The target is a bacterial DUF1285 domain-containing protein.

Target sequence: MKSIADFSVLRIKDEAYDIVIKHDGAWWHEGVPIKRSALVRLFNTVLRYDGEKDEYWLVTPAEAGRIKVEDVPYVITDFYNENGTLYLVTNLGKEIAVSDQNPIEVCEDKVTQMMLPYVDTGGGLKARLGRAVYYKLIDTAQEKEAGRWYITSAGQDFLIGTINDDT

Starting minibinder sequence: MFYEILNIDIKKSKRPGYSIADYAIKFDDDDKIYRFTTEFPDSVTNVEDYLLQAAIRFFLKYGLNQ

All structures and effects on binding described here are computed, not measured.

The first trial introduces Q53H in the binder's helix, and the variant is predicted to bind more tightly than the starting design. Glutamine and histidine both lie against target T60 and P61, so no new partner explains the gain. The flat, less flexible ring may simply fit this surface better. The variant becomes the working design.

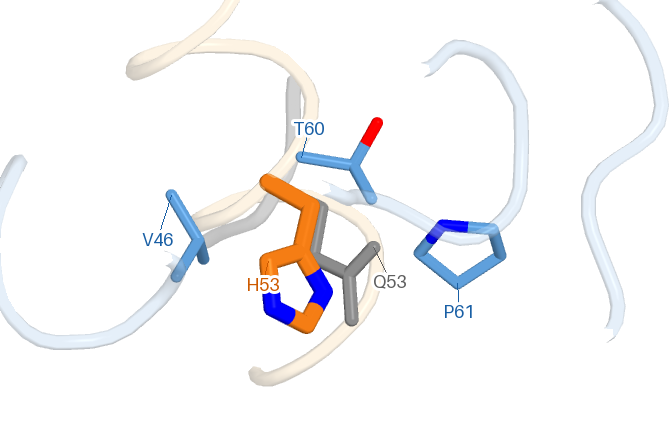
Binder mutation Q53H is shown with target V46, T60 and P61, with the old side chain in gray, the new one in orange and target residues in blue. Here and below, any dashes link polar atoms that lie close in one sampled model; some don't hold up in repeat predictions, and the text doesn't count them.

K11R, on the binder's second strand, leaves predicted binding essentially unchanged. Neither lysine nor arginine makes a lasting contact with the target, and the exchange preserves the positive charge, so there is probably little for the interface to respond to. The working design keeps K11.

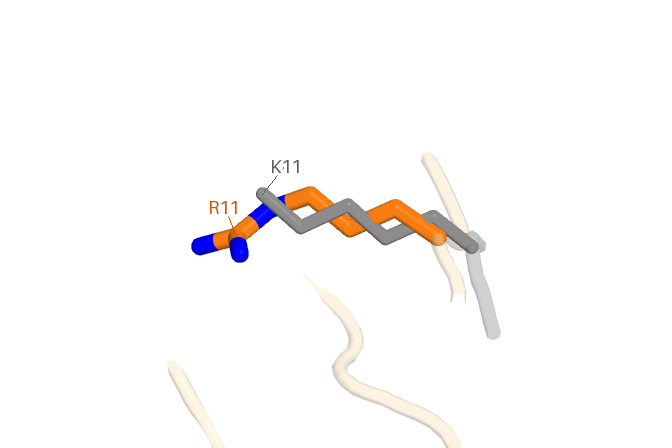
Binder mutation K11R is shown with no target residue near enough to be drawn.

The next trial combines F2K, in the binder's N-terminal loop, with Y34F, on its fourth strand, and the pair is computed to be unfavorable. Binder F2 rests against target R41, L42 and T45, whereas lysine gives up this packing and brings a positive charge near R41. Removing the hydroxyl of binder Y34 eliminates its hydrogen bond to target R36, which phenylalanine only grazes. Elsewhere, binder Y3 picks up target L42, and binder D29 loses a hydrogen bond to the backbone of target A38. Lost packing and charge repulsion are plausible causes, but the trial does not separate the mutations. Neither is kept.

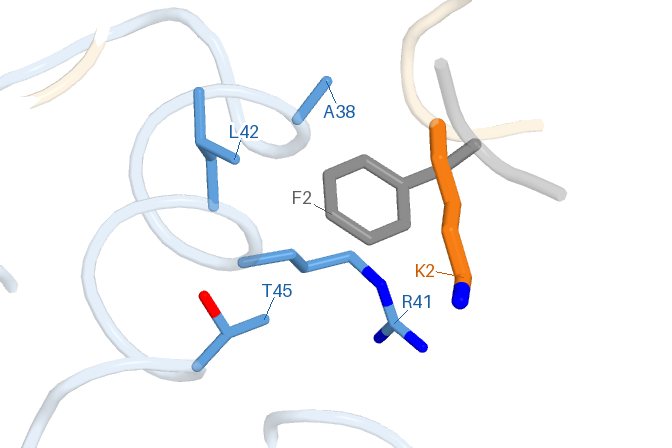
Binder mutation F2K is shown beside target A38, R41, L42 and T45.

With I56V/F58Y, both in the helix, the binder is predicted to bind far more tightly. Binder I56 sits on the hydrophobic patch formed by target L42, F43 and V46; valine, shorter by one carbon, retains these partners and also meets target T60. Binder position 58 has no persistent target contact as either phenylalanine or tyrosine.

The surrounding interface also adjusts. Binder Y50 gains target P61, binder H53 moves from target T60 to V46, and binder L64 reaches target H29. A salt bridge from binder D28 to target R41 and a hydrogen bond from binder D29 to target S37 disappear. The smaller valine may let the helix settle more snugly, although a contribution from F58Y cannot be excluded. Both mutations enter the working design.

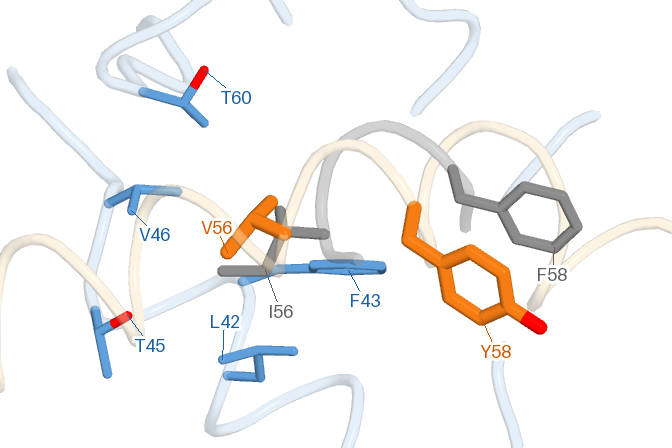
Binder mutations I56V/F58Y are shown with target L42, F43, T45, V46 and T60.

R57P, between those two helix positions, is favored by the calculation. The binder's arginine touches target E63 and forms a salt bridge with it. Proline loses the charge pairing but lies against both T60 and E63 of the target. Binder L60 also gains contact with target L58, while binder D29 lets go of target A38. Proline usually strains a helix because it lacks a backbone amide hydrogen, so the result suggests that a compact side chain fits this spot well enough to offset that cost. P57 is carried forward.

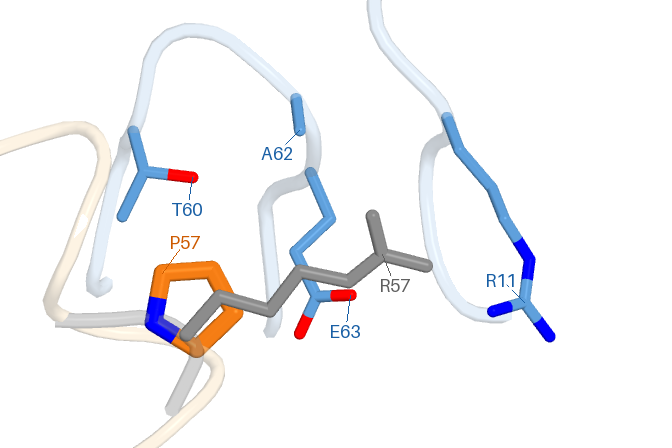
Binder mutation R57P is shown with target R11, T60, A62 and E63.

The F27H variant, altered on the third strand, is expected to be a much weaker binder. Binder F27 covers target A38 and L42. Histidine keeps A38 and forms a hydrogen bond to target R36, but no longer reaches L42. Binder F2 also loses target L42 and T45, as binder Y3 moves onto target R41 and L42. The new hydrogen bond appears to be a poor exchange for nonpolar packing around this target leucine, and F27 stays.

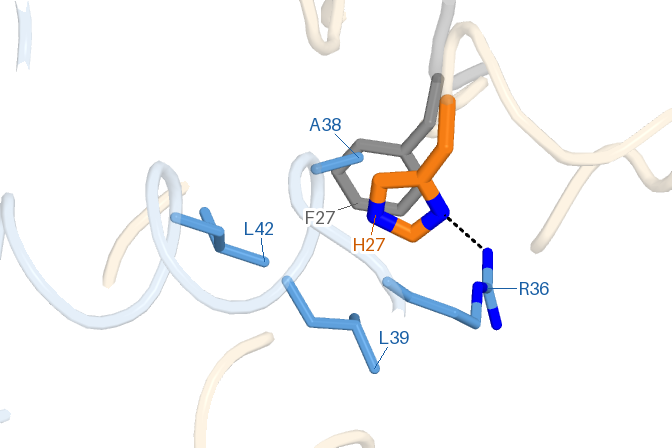
Binder mutation F27H is shown among target R36, A38, L39 and L42.

L64F, in the binder's C-terminal loop, is computed to be about neutral. Leucine contacts target H29, I34 and F43, and phenylalanine keeps all of these while adding target L39. The extra contact brings no clear benefit, perhaps because leucine already covers the site adequately. The working design retains L64.

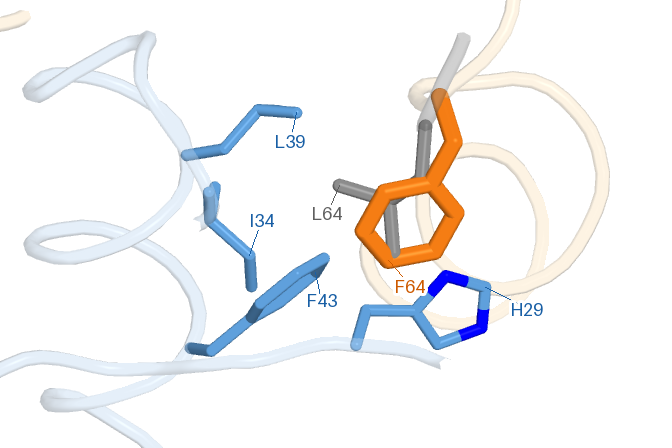
Binder mutation L64F is shown with target H29, I34, L39 and F43.

Y50F, in the binder's helix, makes no appreciable difference to predicted binding. Either ring rests on target P61, a common pairing between aromatic side chains and proline. The tyrosine hydroxyl therefore seems to contribute little, and the mutation is not adopted.

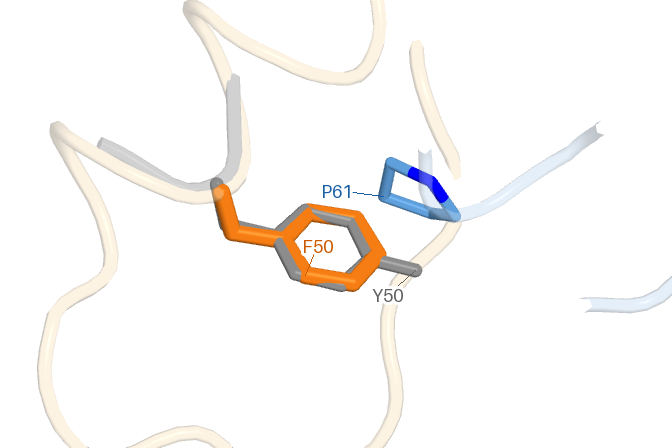
Binder mutation Y50F is shown next to target P61.

The double mutant L60Q/L64F is predicted to bind more weakly. Binder L60, in the helix, nestles among target Y17, F43 and L58. Glutamine keeps Y17 and F43 and shows a backbone hydrogen bond with target H29, but loses L58. Binder F64 now touches only target L39, in place of the H29, I34 and F43 that leucine reaches. Since L64F alone is neutral, the loss probably stems from placing a polar amide in a hydrophobic site, possibly compounded by the larger ring nearby. The pair is discarded.

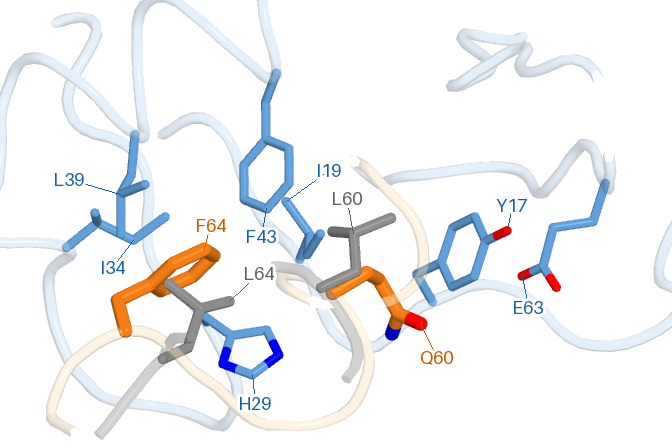
Binder mutations L60Q/L64F are shown with target Y17, I19, H29, I34, L39, F43 and E63.

F27K/L64F is strongly disfavored by the calculation. Lysine at binder position 27 abandons target A38 and L42 and puts its positive charge close to target R36, while binder F64 makes the same contacts as in the single mutant. The binder shifts on the target: its F2 leaves target L42 and T45, its Y34 loses the hydrogen bond to target R36, and its Y3 settles on target A38, L39 and L42. Given the neutrality of L64F, F27K is the likely cause. Together with F27H, this points to a need for a nonpolar side chain here. The working design is unchanged.

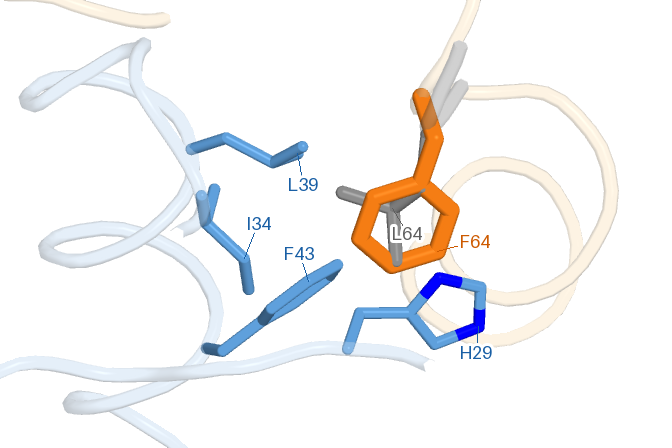
The L64F mutation of the binder pair F27K/L64F is shown with target H29, I34, L39 and F43.

P57K returns a positive charge to this helix position and is computed to be unfavorable. Lysine restores the salt bridge with target E63 but lacks proline's contact with target T60. Farther away, binder F2 again loses target L42 and T45 and binder Y34 loses target R36, although binder Y3 and F27 gain contacts. Both arginine and lysine thus pair with E63 yet fare worse than proline, which suggests that shape matters more than charge at this position. P57 remains.

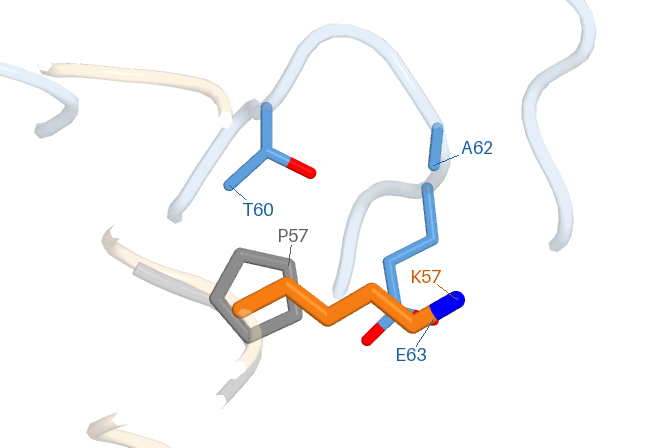
Binder mutation P57K is shown beside target T60, A62 and E63.

With V56T, the binder is predicted to bind about as tightly as the working design. Threonine has nearly the shape of valine, with a hydroxyl replacing a methyl group. It holds target L42, F43 and T60 but not V46, and binder D29 regains its contact and backbone hydrogen bond with target A38. The site seems to tolerate some polarity in a small, branched side chain. V56 is retained.

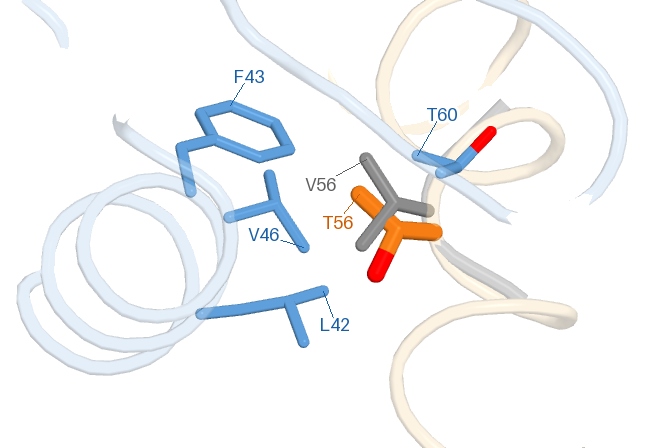
Binder mutation V56T is shown with target L42, F43, V46 and T60.

Y34S, on the binder's fourth strand, is neither favored nor disfavored by the calculation. Serine loses tyrosine's hydrogen bond to target R36 and finds no stable partner, while binder D29 again engages target A38. The bond appears dispensable or readily compensated, which makes F2K the likelier source of the earlier F2K/Y34F loss. The working design keeps Y34.

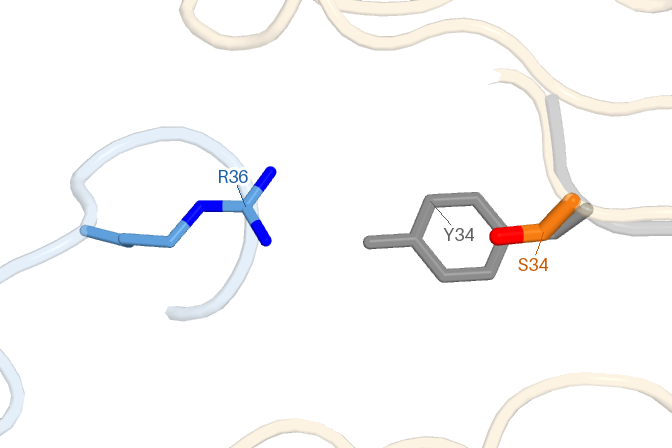
Binder mutation Y34S is shown near target R36.

The L52Y/H53R variant, changed at adjacent helix positions, is expected to be a weaker binder. Tyrosine touches target L42, as leucine does. Arginine keeps histidine's contact with target V46 and adds P61, but brings its charge near target R48; binder F27 also gains target L39. Repulsion between the arginines could explain the result, as could the greater bulk of tyrosine, and neither mutation is tested alone. Both are dropped.

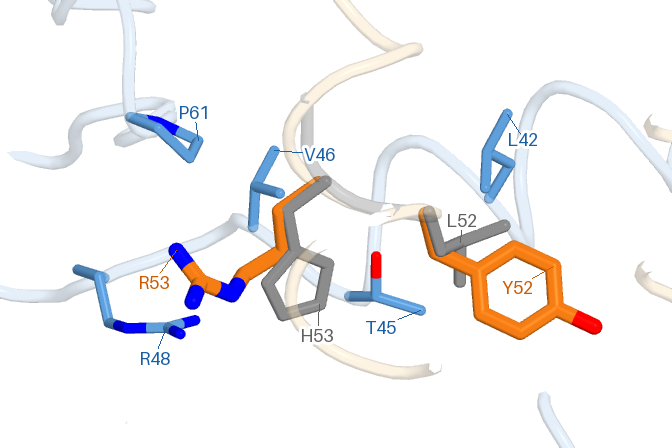
Binder mutations L52Y/H53R are shown with target L42, T45, V46, R48 and P61.

F2I, in the N-terminal loop, gives a variant that is predicted to bind more weakly. In the working design, F2 spans target A38, R41, L42 and T45, whereas isoleucine reaches only A38 and R41. Binder Y3 moves onto target R41 and L42, binder F27 adds target L39, and the bond from binder Y34 to target R36 is lost. Hydrophobicity alone seems insufficient here, and the breadth of the aromatic ring probably matters. F2 is kept.

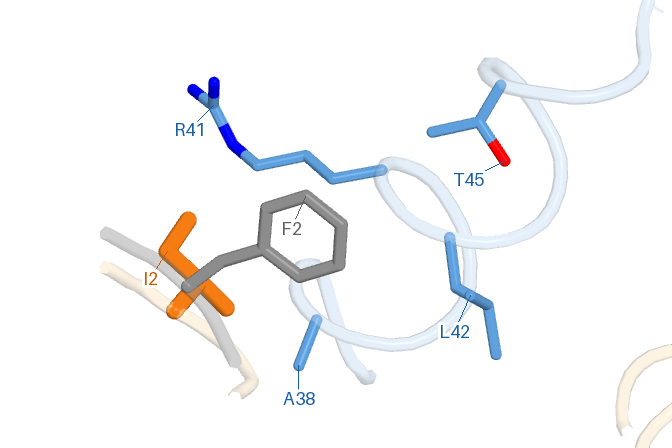
Binder mutation F2I is shown against target A38, R41, L42 and T45.

A54I, in the binder's helix, is disfavored by the calculation. Alanine only brushes target P61, while isoleucine presses against P61 and A62, and the binder changes position. Its F2 loses target L42 and T45 and its Y34 loses target R36, with its Y3 and F27 picking up other contacts. The added bulk may lever the binder out of its preferred seating, so A54 stays.

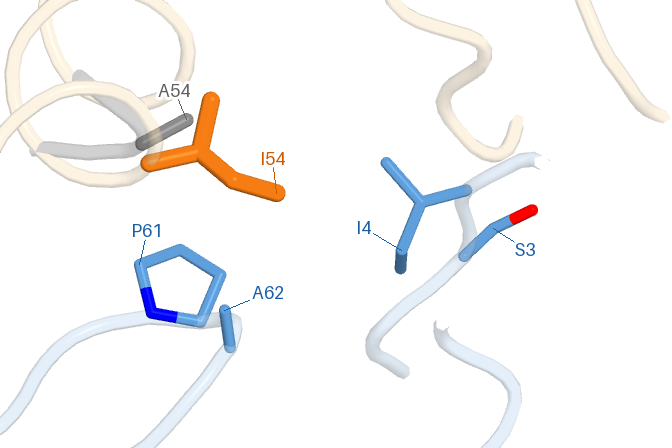
Binder mutation A54I is shown with target S3, I4, P61 and A62.

The best design overall carries Q53H/I56V/R57P/F58Y. It is predicted to bind far more tightly than the starting design, and its interface is modelled with confidence.

Final sequence: MFYEILNIDIKKSKRPGYSIADYAIKFDDDDKIYRFTTEFPDSVTNVEDYLLHAAVPYFLKYGLNQ

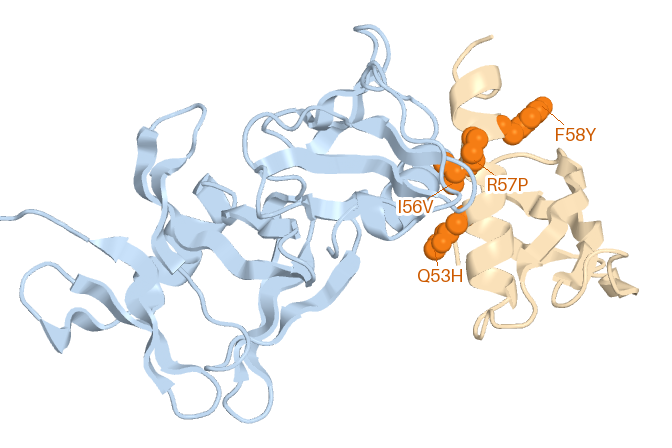
The whole final complex is shown with the target in pale blue, the binder in pale orange and the side chains that differ from the start as orange spheres.

The predictions favor a binder that closely covers the target's hydrophobic surface around L39, L42, F43 and V46. Phenylalanine is preferred at binder positions 2 and 27, both against target A38 and L42, and leucine appears preferable to glutamine at position 60, against target Y17, F43 and L58. Binder L52 and F59 add to this nonpolar face, although neither is varied alone. Along the binder's helix, the favored pattern is histidine at 53, alanine at 54, a small branched residue at 56 (tested only alongside Y58) and proline at 57. Position 50 accepts tyrosine or phenylalanine, position 64 accepts leucine or phenylalanine, and position 34 can do without its hydrogen bond.

The calculations argue against polar replacements for the binder's large hydrophobic anchors, extra bulk at its position 54 and, probably, positive charges near target R36, R41 or R48. On this target, they tend to favor a close nonpolar fit over a hydrogen bond or salt bridge gained at its expense.